# Side-chain changes in a minibinder for a MarR family regulator

The target is a DNA-binding MarR family transcriptional regulator from Micrococcaceae.

Target sequence: MTQVPLETDLDRLSRSPLSEEVTFLIARVSSLANAKANASLRELGLKVRSYSVLNLAASDLNPTQRELAHMLSLDPSQIVALVDELENAGLILREQDPRDRRQKVITATVEGEALLAEARERTQAAQAESLAPLTPEEQLAFRETMLRLAFNE

Starting binder sequence: EKKIIIIKLYLDEDEDDDKKYIHAHDEDGDDDDKYGYAEDYKEEKDGKLDIKFYVFDDYGDKTYYKVYAPYTKEYNNKGNLRKVELKVDYYELQ

Folding the sequences together gives this model.
């Protein structure tokens, strides 16, 4: 019996001109990477977006909800819901901004920092898995290129 | 088979705007969370909330709903209404 592999649907469809469009490739890579990250966080009760809010809250940068929405490129309604979820779980607090008492900032609780430490290990492992097809040299170049695209506005 | 949608209305007491944020999701927690804004709401004497809101679909288009249902409330430390929650049968959404 011959063991020649059959062509997969992705092998066939990747011949489309769509596969040459960088914006499509970004979207597909993002979707695949997020799926791995979300799977890695499931047992902790987190997803990529709630992990991202918790990460920013624990950073001593004292982000407001508006700043979180901007950084994460999410609608304000999504941030409000994410913050409420994390607050109800005891992982973050809303505190008065020490520099402007008219606004509140988001900070992590002790419990939130502990969960973040576990979550970070899992997201780092998921990221390594997502990037595994690249050589270390390619991974460095990729990060550099992505940084220019993500924060040059 | 009954499918319950949880609708959360958030009132932003910490911001300068009067926006009323909506999060709607399946009670069982599957991947159909939707987010948007309330246009108007009114607490009625019979213990129900009359609320009109919209949520964004995956393409950014608005889907509008009007709901009349029992609700619960949460207040902030200053005694102001912070959050309202409703549960509705999915098949009764308009």
């Amino acid at each position: 019996m011959t063991q020649v592999p059959l062509e997969t649907d992705l092998d066939r469809l990747s011949r489309s001109p769509l596969s040459e469009e960088v914006t499509f490739l970004i979207a597909r890579v993002s979707s695949l990477a997020n799926a791995k990250a979300n799977a890695s966080l499931r047992e902790l009760g987190l997803k990529v977006r709630s992990y991202s809010v918790l990460n920013l809250a624990a950073s001593d940068l004292n982000p407001t909800q508006r700043e979180l929405a901007h950084m994460l490129s999410l609608d304000p309604s999504q941030i409000v819901a994410l913050v409420d979820e994390l607050e109800n779980a005891g992982l973050i607090l809303r505190e008065q901004d020490p520099r402007d008492r008219r606004q509140k900032v988001i900070t992590a609780t002790v419990e939130g920092e502990a969960l973040l430490a576990e979550a970070r290990e899992r997201t780092q492992a998921a990221q390594a898995e997502s990037l595994a097809p690249l050589t270390p040299e390619e991974q460095l170049a990729f990060r550099e290129t992505m940084l220019r695209l993500a924060f040059n506005e | 088979e009954k499918k319950i949608i949880i609708i959360k209305l958030y009132l932003d007491e910490d911001e300068d705007d009067d926006k009323k944020y909506i999060h709607a999701h399946d009670e069982d927690g599957d991947d159909d969370d939707k987010y948007g804004y309330a246009e108007d709401y009114k607490e009625e004497k019979d213990g129900k909330l009359d609320i009109k809101f919209y949520v964004f679909d995956d393409y950014g288009d608005k889907t509008y709903y009007k709901v009349y249902a029992p609700y619960t409330k949460e207040y902030n430390n200053k005694g102001n209404l912070r959050k309202v929650e409703l549960k509705v049968d999915y098949y009764e959404l308009q």

All structures and binding outcomes described here are computed predictions, not measurements.

## The surface around target Arg66 and Val80

If E15A/Y21L is applied to the starting binder, predicted binding goes down sharply. Before the changes, the binder's loop residue Glu15 forms a salt bridge with target Arg66, and Tyr21, on strand 2, rests against target Pro76, Ser77 and Val80. Alanine removes the charge and leucine the flat ring. The mutant cannot be placed reliably on the target, and either change could be responsible. The starting binder remains the parent, the best design so far, on which each mutant is built.

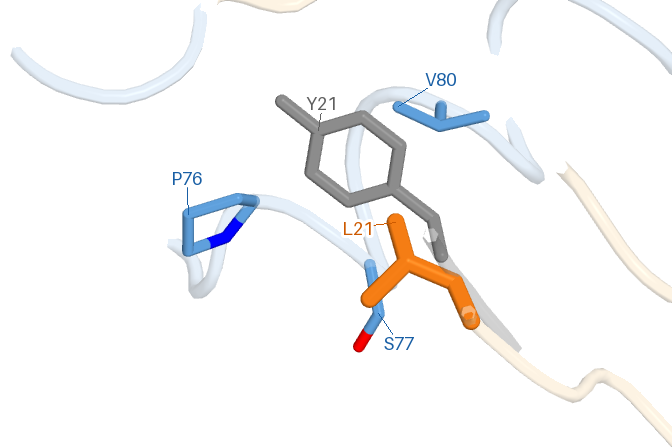
Y21L beside target Pro76, Ser77 and Val80, with the old side chain in gray, the new one in orange and target residues in blue. The close-ups each come from a single predicted structure, whose polar contacts are dashed; some don't hold up in repeat predictions, and the text doesn't count them.

The predicted effect of I51L on binding, judged against the parent, is neutral. Neither isoleucine nor leucine at this strand 4 position keeps in contact with the target, so the swap offers the interface nothing. The parent keeps Ile51.

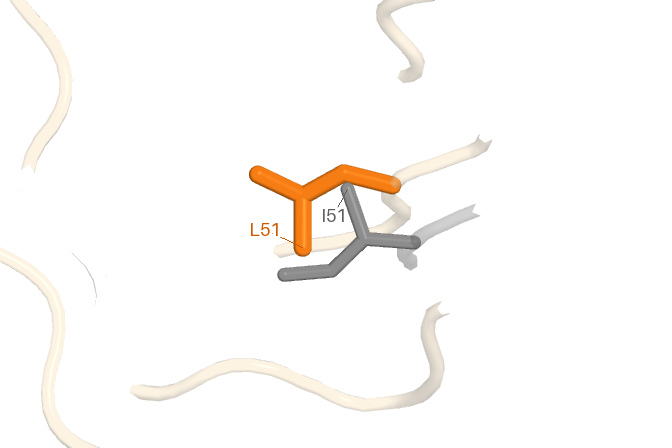
I51L, with no target residue near enough to be drawn.

E15F/D89P on the binder: predicted binding is far stronger than the parent's. Phe15 gives up the salt bridge but lies against target Gln65, Arg66, Ala69, Pro76, Ile79 and Val80, and its backbone hydrogen-bonds to Arg66. Nearby, binder Glu13 gains a hydrogen bond to Gln65 and contact with Val80. Position 89, on strand 7, has no lasting target contact before or after. Covering a largely nonpolar patch is the likely benefit, although the proline may contribute indirectly. Both changes enter the parent.

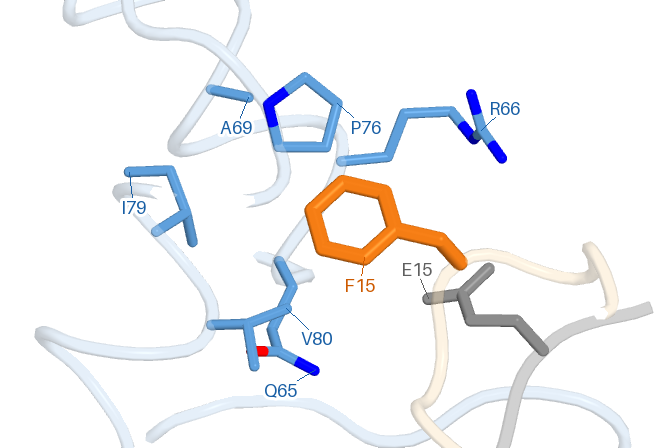
E15F among target Gln65, Arg66, Ala69, Pro76, Ile79 and Val80.

With D14R/Y37F, binding is expected to fall steeply, and no dependable bound arrangement emerges. In the parent, loop residue Asp14 pairs with target Arg94 and touches Lys104, so arginine would bring a positive charge to an already positive site. Tyr37, on strand 3, hydrogen-bonds to target Asp75, which the phenylalanine side chain cannot do. Both are plausible costs, and neither change is kept.

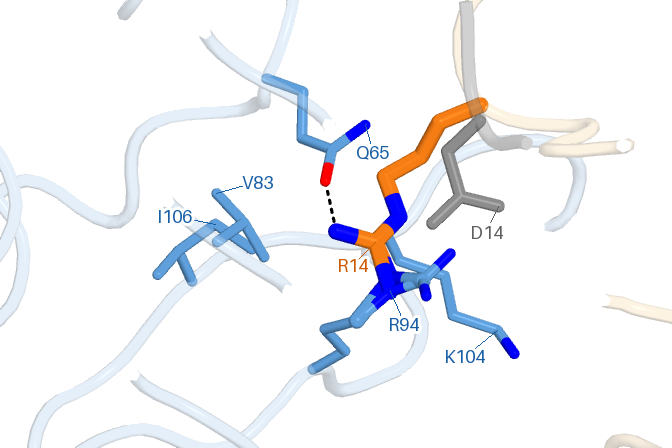
D14R near target Gln65, Arg94 and Lys104.

## Contacts from target Gln65 to Asp84

The computed effect of Y10M/K83Q is neutral. On strand 1, Met10 covers target Val80, Ala81 and Asp84 as Tyr10 does, but lacks its hydrogen bond to Asp84. On strand 7, Gln83 only grazes Asp84, where Lys83 forms a salt bridge. Meanwhile, binder Asp12 takes over from Glu13 in contacting target Gln65, Val80 and Arg94. The lost bonds to Asp84 seem either dispensable or offset by this shift, and the parent is unchanged.

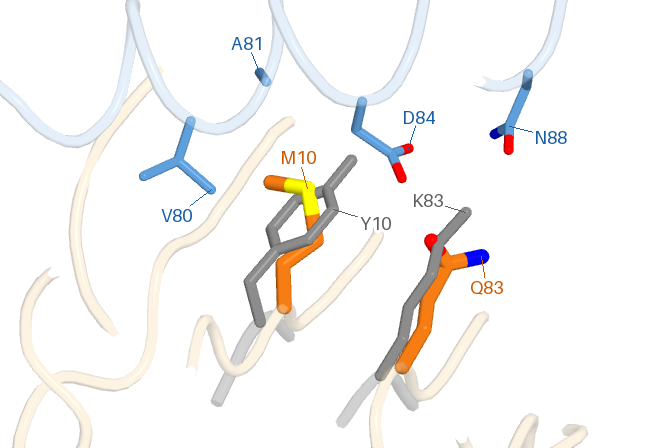
Y10M and K83Q near target Val80, Ala81, Asp84 and Asn88.

Y10F/F15L on the binder: predicted binding is level with the parent. Phe10 keeps the tyrosine's packing without its hydrogen bond, again suggesting that the hydroxyl matters little. Leu15 retains contact with target Gln65 and Arg66, including the backbone hydrogen bond, but no longer reaches Ala69, Pro76, Ile79 or Val80. A smaller nonpolar side chain thus appears tolerable there. Neither change is carried forward.

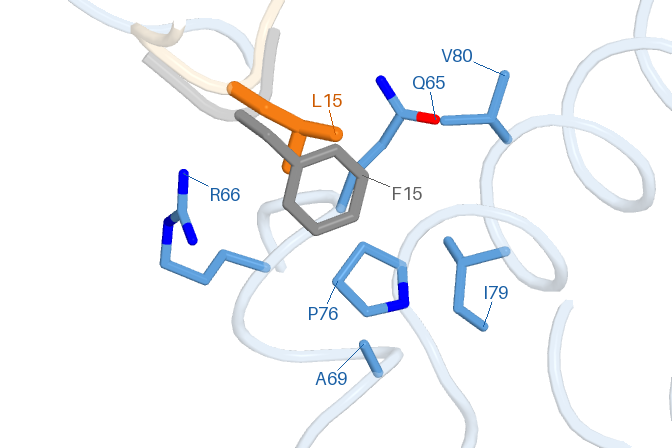
F15L beside target Gln65, Arg66, Pro76 and Val80.

If K83Y is applied, predicted binding goes up. Tyr83 loses the salt bridge and hardly meets target Asp84, so its own contacts do not explain the gain. Its neighbor, binder Arg82, acquires a hydrogen bond to target Asn88, while binder Asp12 replaces Glu13 against target Val80 and Arg94, and the Glu13 bond to Gln65 disappears. A similar handover brings no gain in Y10M/K83Q, so the benefit may lie in how strand 7 settles. Tyr83 joins the parent.

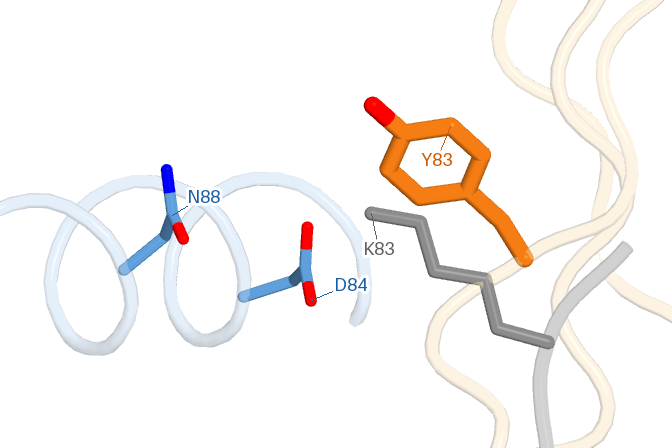
K83Y near target Asp84 and Asn88.

## Side chains around target Asp75 and Ser77

The effect of I51L/F56I/Y59F on modelled binding is neutral. Position 56, on strand 4, only brushes target Asp75 as either phenylalanine or isoleucine, and position 51 and loop position 59 hold no stable contact with the target. These peripheral changes are left behind.

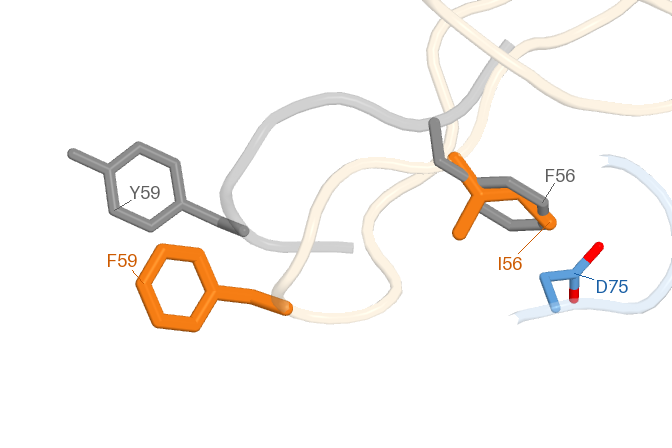
F56I and Y59F, with target Asp75.

D14P/Y35N on the binder: predicted binding drops far below the parent's. Pro14 touches target Gln65 and Val80 but forfeits the salt bridge with Arg94 and the contact with Lys104, and binder Asp12 leaves Val80. In another loop, Tyr35 spans target Ser77, Gln78 and Ala81, whereas Asn35 hydrogen-bonds to the Ser77 backbone and loses Ala81. The new contacts apparently do not repay the lost charge pair and ring, and both changes are dropped.

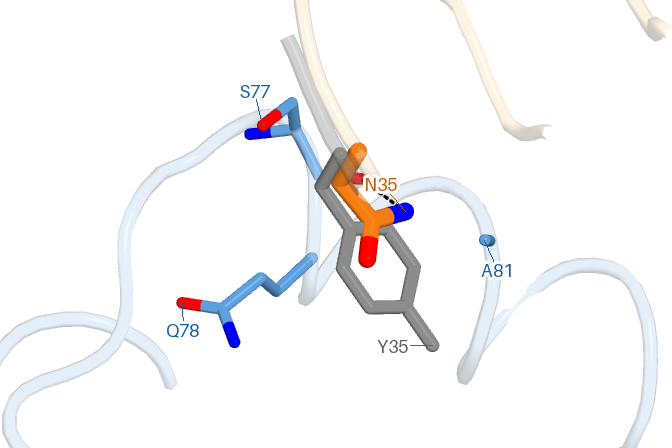
Y35N beside target Ser77, Gln78 and Ala81.

If Y37I alone is applied, binding is predicted to fall sharply, with no convincing placement on the target. Tyr37 lies against target Asp75 and Ser77 and hydrogen-bonds to Asp75. Isoleucine suits a strand, but it is shorter and cannot donate a side-chain hydrogen bond. Phenylalanine, tried with D14R, also lacks the hydroxyl, so that bond may be important. Tyr37 stays.

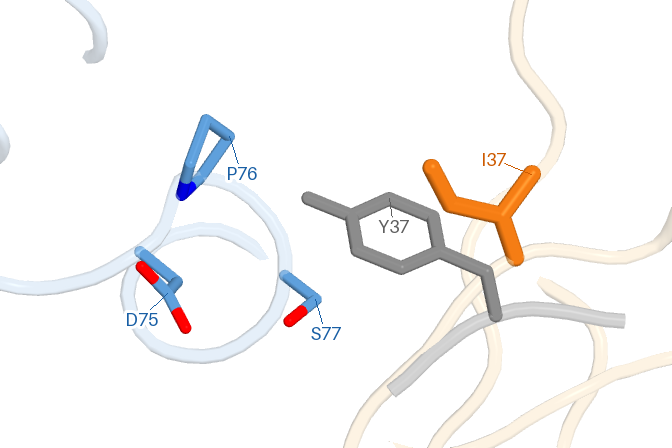
Y37I near target Asp75, Pro76 and Ser77.

The predicted effect of F15H/D30E/Y35F is a large reduction in binding. His15 hydrogen-bonds to target Gln65 and Arg94 and still touches Val80, but loses Arg66, Pro76 and Ile79. Binder Asp12 also comes off Val80. Loop residue Glu30 lacks the backbone hydrogen bond that Asp30 makes with target Lys47, while Phe35 preserves the tyrosine's contacts. A polar ring leaving the nonpolar patch is a likely cause, though it is not tested alone. The parent stands.

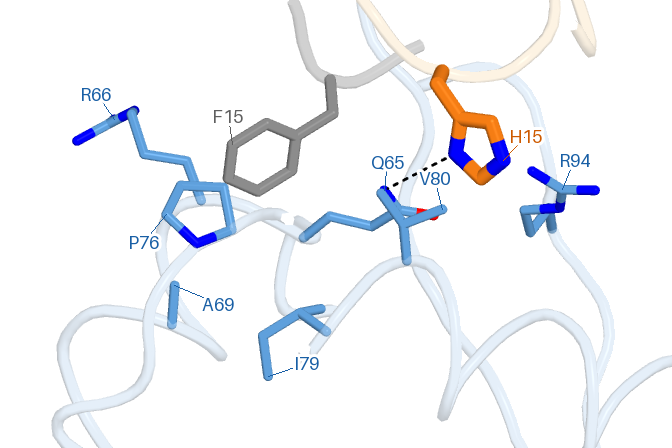
F15H among target Gln65, Arg66, Pro76, Val80 and Arg94.

Y35W on the binder: predicted binding is weaker than the parent's. Tryptophan still lies on target Ser77 and Gln78 but loses Ala81. Its larger ring system probably fits this stretch of helix less well, so extra bulk does not guarantee extra coverage. Tyr35 is retained.

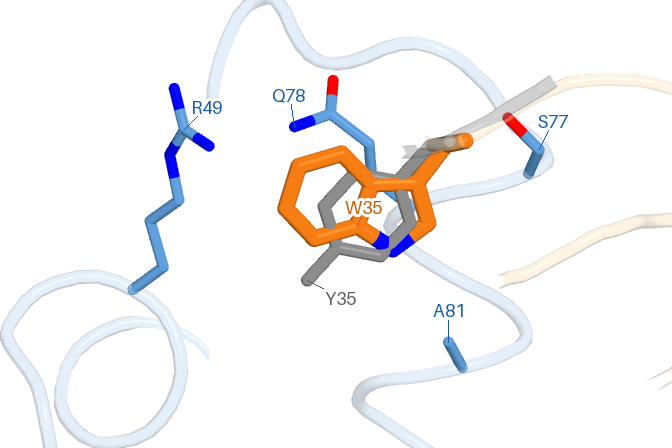
Y35W near target Arg49, Ser77, Gln78 and Ala81.

With Y21F/Y35T, computed binding goes down steeply. Phe21 meets target Pro76, Ser77 and Val80 just as tyrosine does. Thr35 hydrogen-bonds to Ser77 and touches Gln78 but, like asparagine and tryptophan, misses Ala81. That recurring loss points toward position 35, although a cost from removing the Tyr21 hydroxyl cannot be excluded. Neither change is kept.

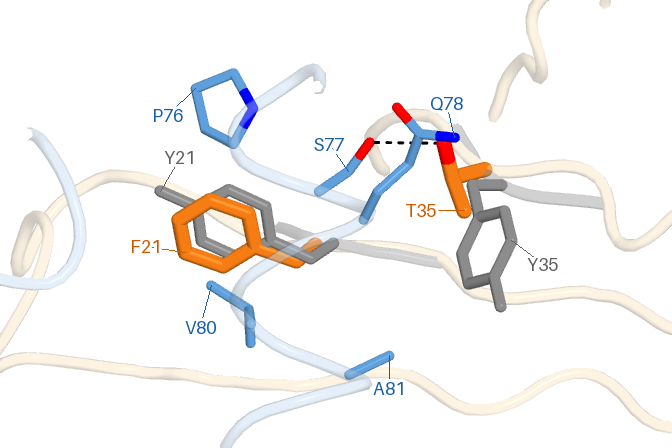
Y21F and Y35T beside target Pro76, Ser77, Gln78, Val80 and Ala81.

The expected effect of Y21Q is a large reduction in binding, and the complex no longer has a well-defined arrangement. A flexible, polar glutamine is probably a poor substitute for a ring lying on target Pro76 and Val80. As a single change, it isolates position 21 as sensitive. The parent keeps Tyr21.

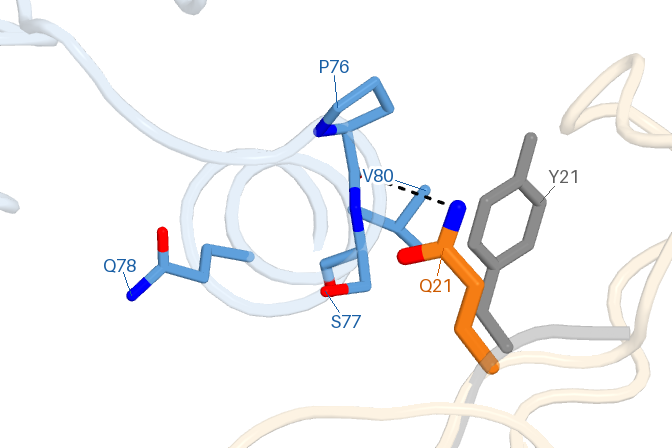
Y21Q near target Pro76, Ser77, Gln78 and Val80.

## The loops facing target Arg66 and Ser77

F15E/Y83L on the binder: predicted binding is far weaker, with no trustworthy bound structure. Glutamate returns a charge to the place where Phe15 covers target Pro76, Ile79 and Val80. Leucine replaces a tyrosine that scarcely reaches target Asp84 but is associated with an earlier gain. Losing the phenylalanine seems the more direct cost, though both changes may contribute. Both are discarded.

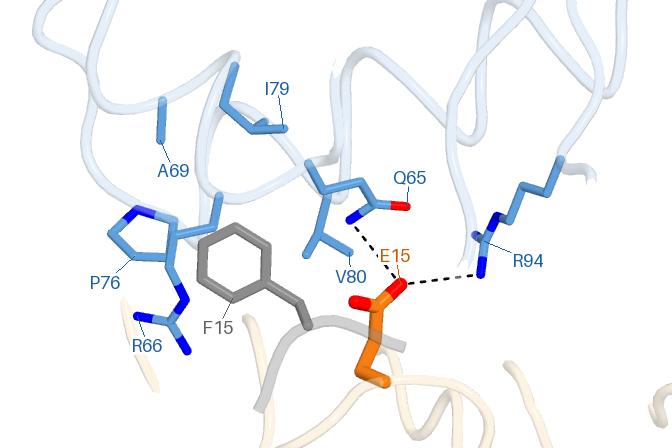
F15E among target Gln65, Arg66, Pro76, Ile79 and Val80.

If G36Q is applied, predicted binding goes down sharply, and the binder's position becomes uncertain. Gly36 makes only glancing contact with target Ser77, but it sits in the loop between binder Tyr35 and Tyr37. A side chain here may crowd the target or disfavor a backbone shape that positions both rings. Gly36 remains.

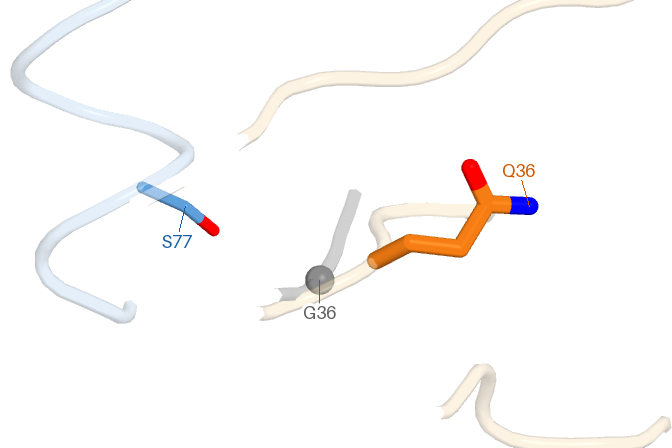
G36Q beside target Ser77.

The computed effect of L11N/F15M/F56L on binding is an improvement. Met15, flexible and nonpolar, keeps contact with target Gln65, Arg66, Pro76 and Val80, though it loses Ile79 and the backbone bond to Arg66. Leu56 settles against target Asp75, which Phe56 only skims. Loop position 11 has no persistent target contact as either residue. The closer fit at Asp75 may help, but no change can be credited individually. All three enter the parent.

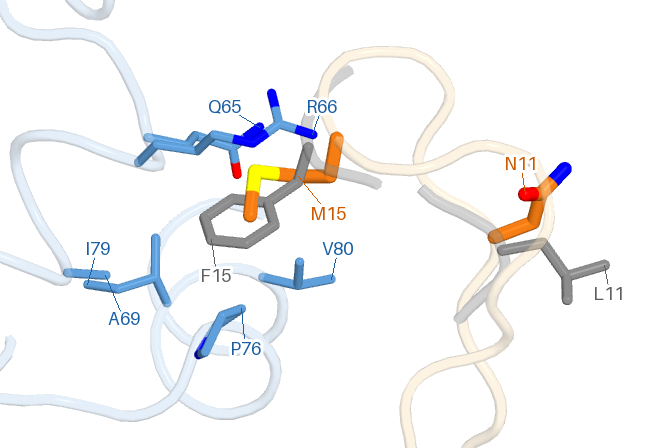
F15M and L11N, with target Gln65, Arg66, Pro76 and Val80 among the residues drawn.

M15E/D16E/Y21F on the binder: predicted binding falls far below the parent's. Glu15 restores the salt bridge with target Arg66 at the expense of methionine's packing. In the same loop, Glu16 loses the faint contact Asp16 has with Arg66. Phe21 keeps the tyrosine's contacts, but binder Gly36 loses a backbone hydrogen bond to target Ser77, and Leu56 leaves Asp75. The result again suggests that position 15 is better nonpolar than charged, although the other changes may share the cost. None is kept.

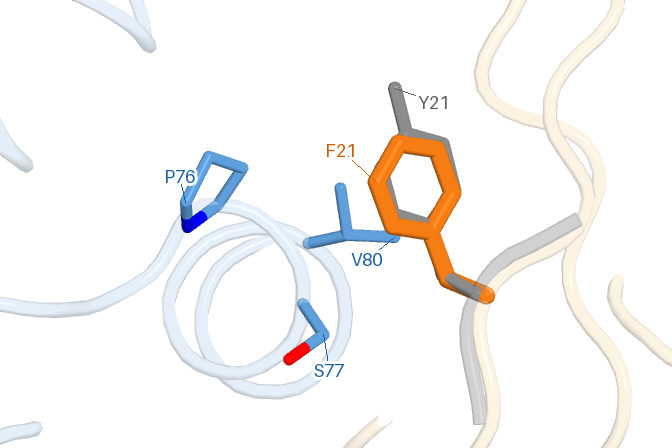
Y21F beside target Pro76, Ser77 and Val80.

## The assembled interface

The best design carries L11N/E15M/F56L/K83Y/D89P relative to the start. It is predicted to bind far better than the starting binder, and its interface is modelled with confidence.

Final binder sequence: EKKIIIIKLYNDEDMDDDKKYIHAHDEDGDDDDKYGYAEDYKEEKDGKLDIKFYVLDDYGDKTYYKVYAPYTKEYNNKGNLRYVELKVPYYELQ

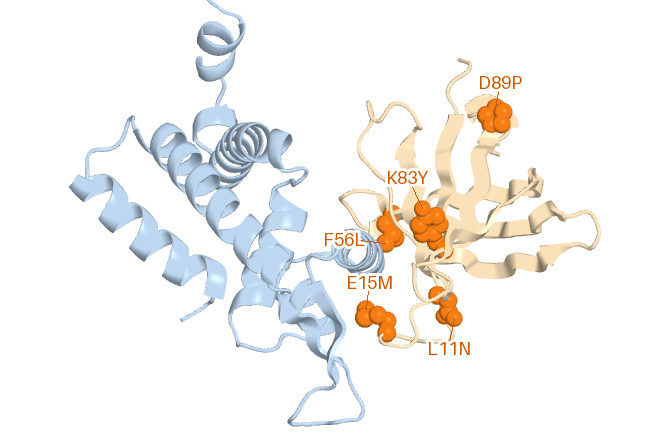
The whole final complex, with the target in pale blue, the binder in pale orange and side chains that differ from the start as orange spheres.

The predictions favor a binder that covers the target helix from Pro76 to Ala81. Binder position 15 suits a sizable nonpolar side chain, such as methionine or phenylalanine, bridging from target Gln65 and Arg66 to Pro76 and Val80. Tyrosines are favored at 21, over Pro76 and Val80; at 35, reaching Ala81; and at 37, hydrogen-bonding to Asp75. Glycine at 36 lets the backbone approach Ser77. Position 10 appears to need packing on Val80 and Ala81 more than a hydroxyl, and binder His23 also touches Ala81.

Around this center, the modelled interface uses binder Asp12 and Asp14 against target Arg94, Leu56 against Asp75, and Arg82 against Asp84 and Asn88, with tyrosine preferred over lysine at binder position 83.

The predictions argue against glutamine at 21 or 36, isoleucine at 37 and tryptophan at 35. Less certainly, because these changes come only in combinations, they also disfavor removing the acid at 14, placing small polar residues at 35, and trading nonpolar coverage at 15 for a salt bridge or hydrogen bonds.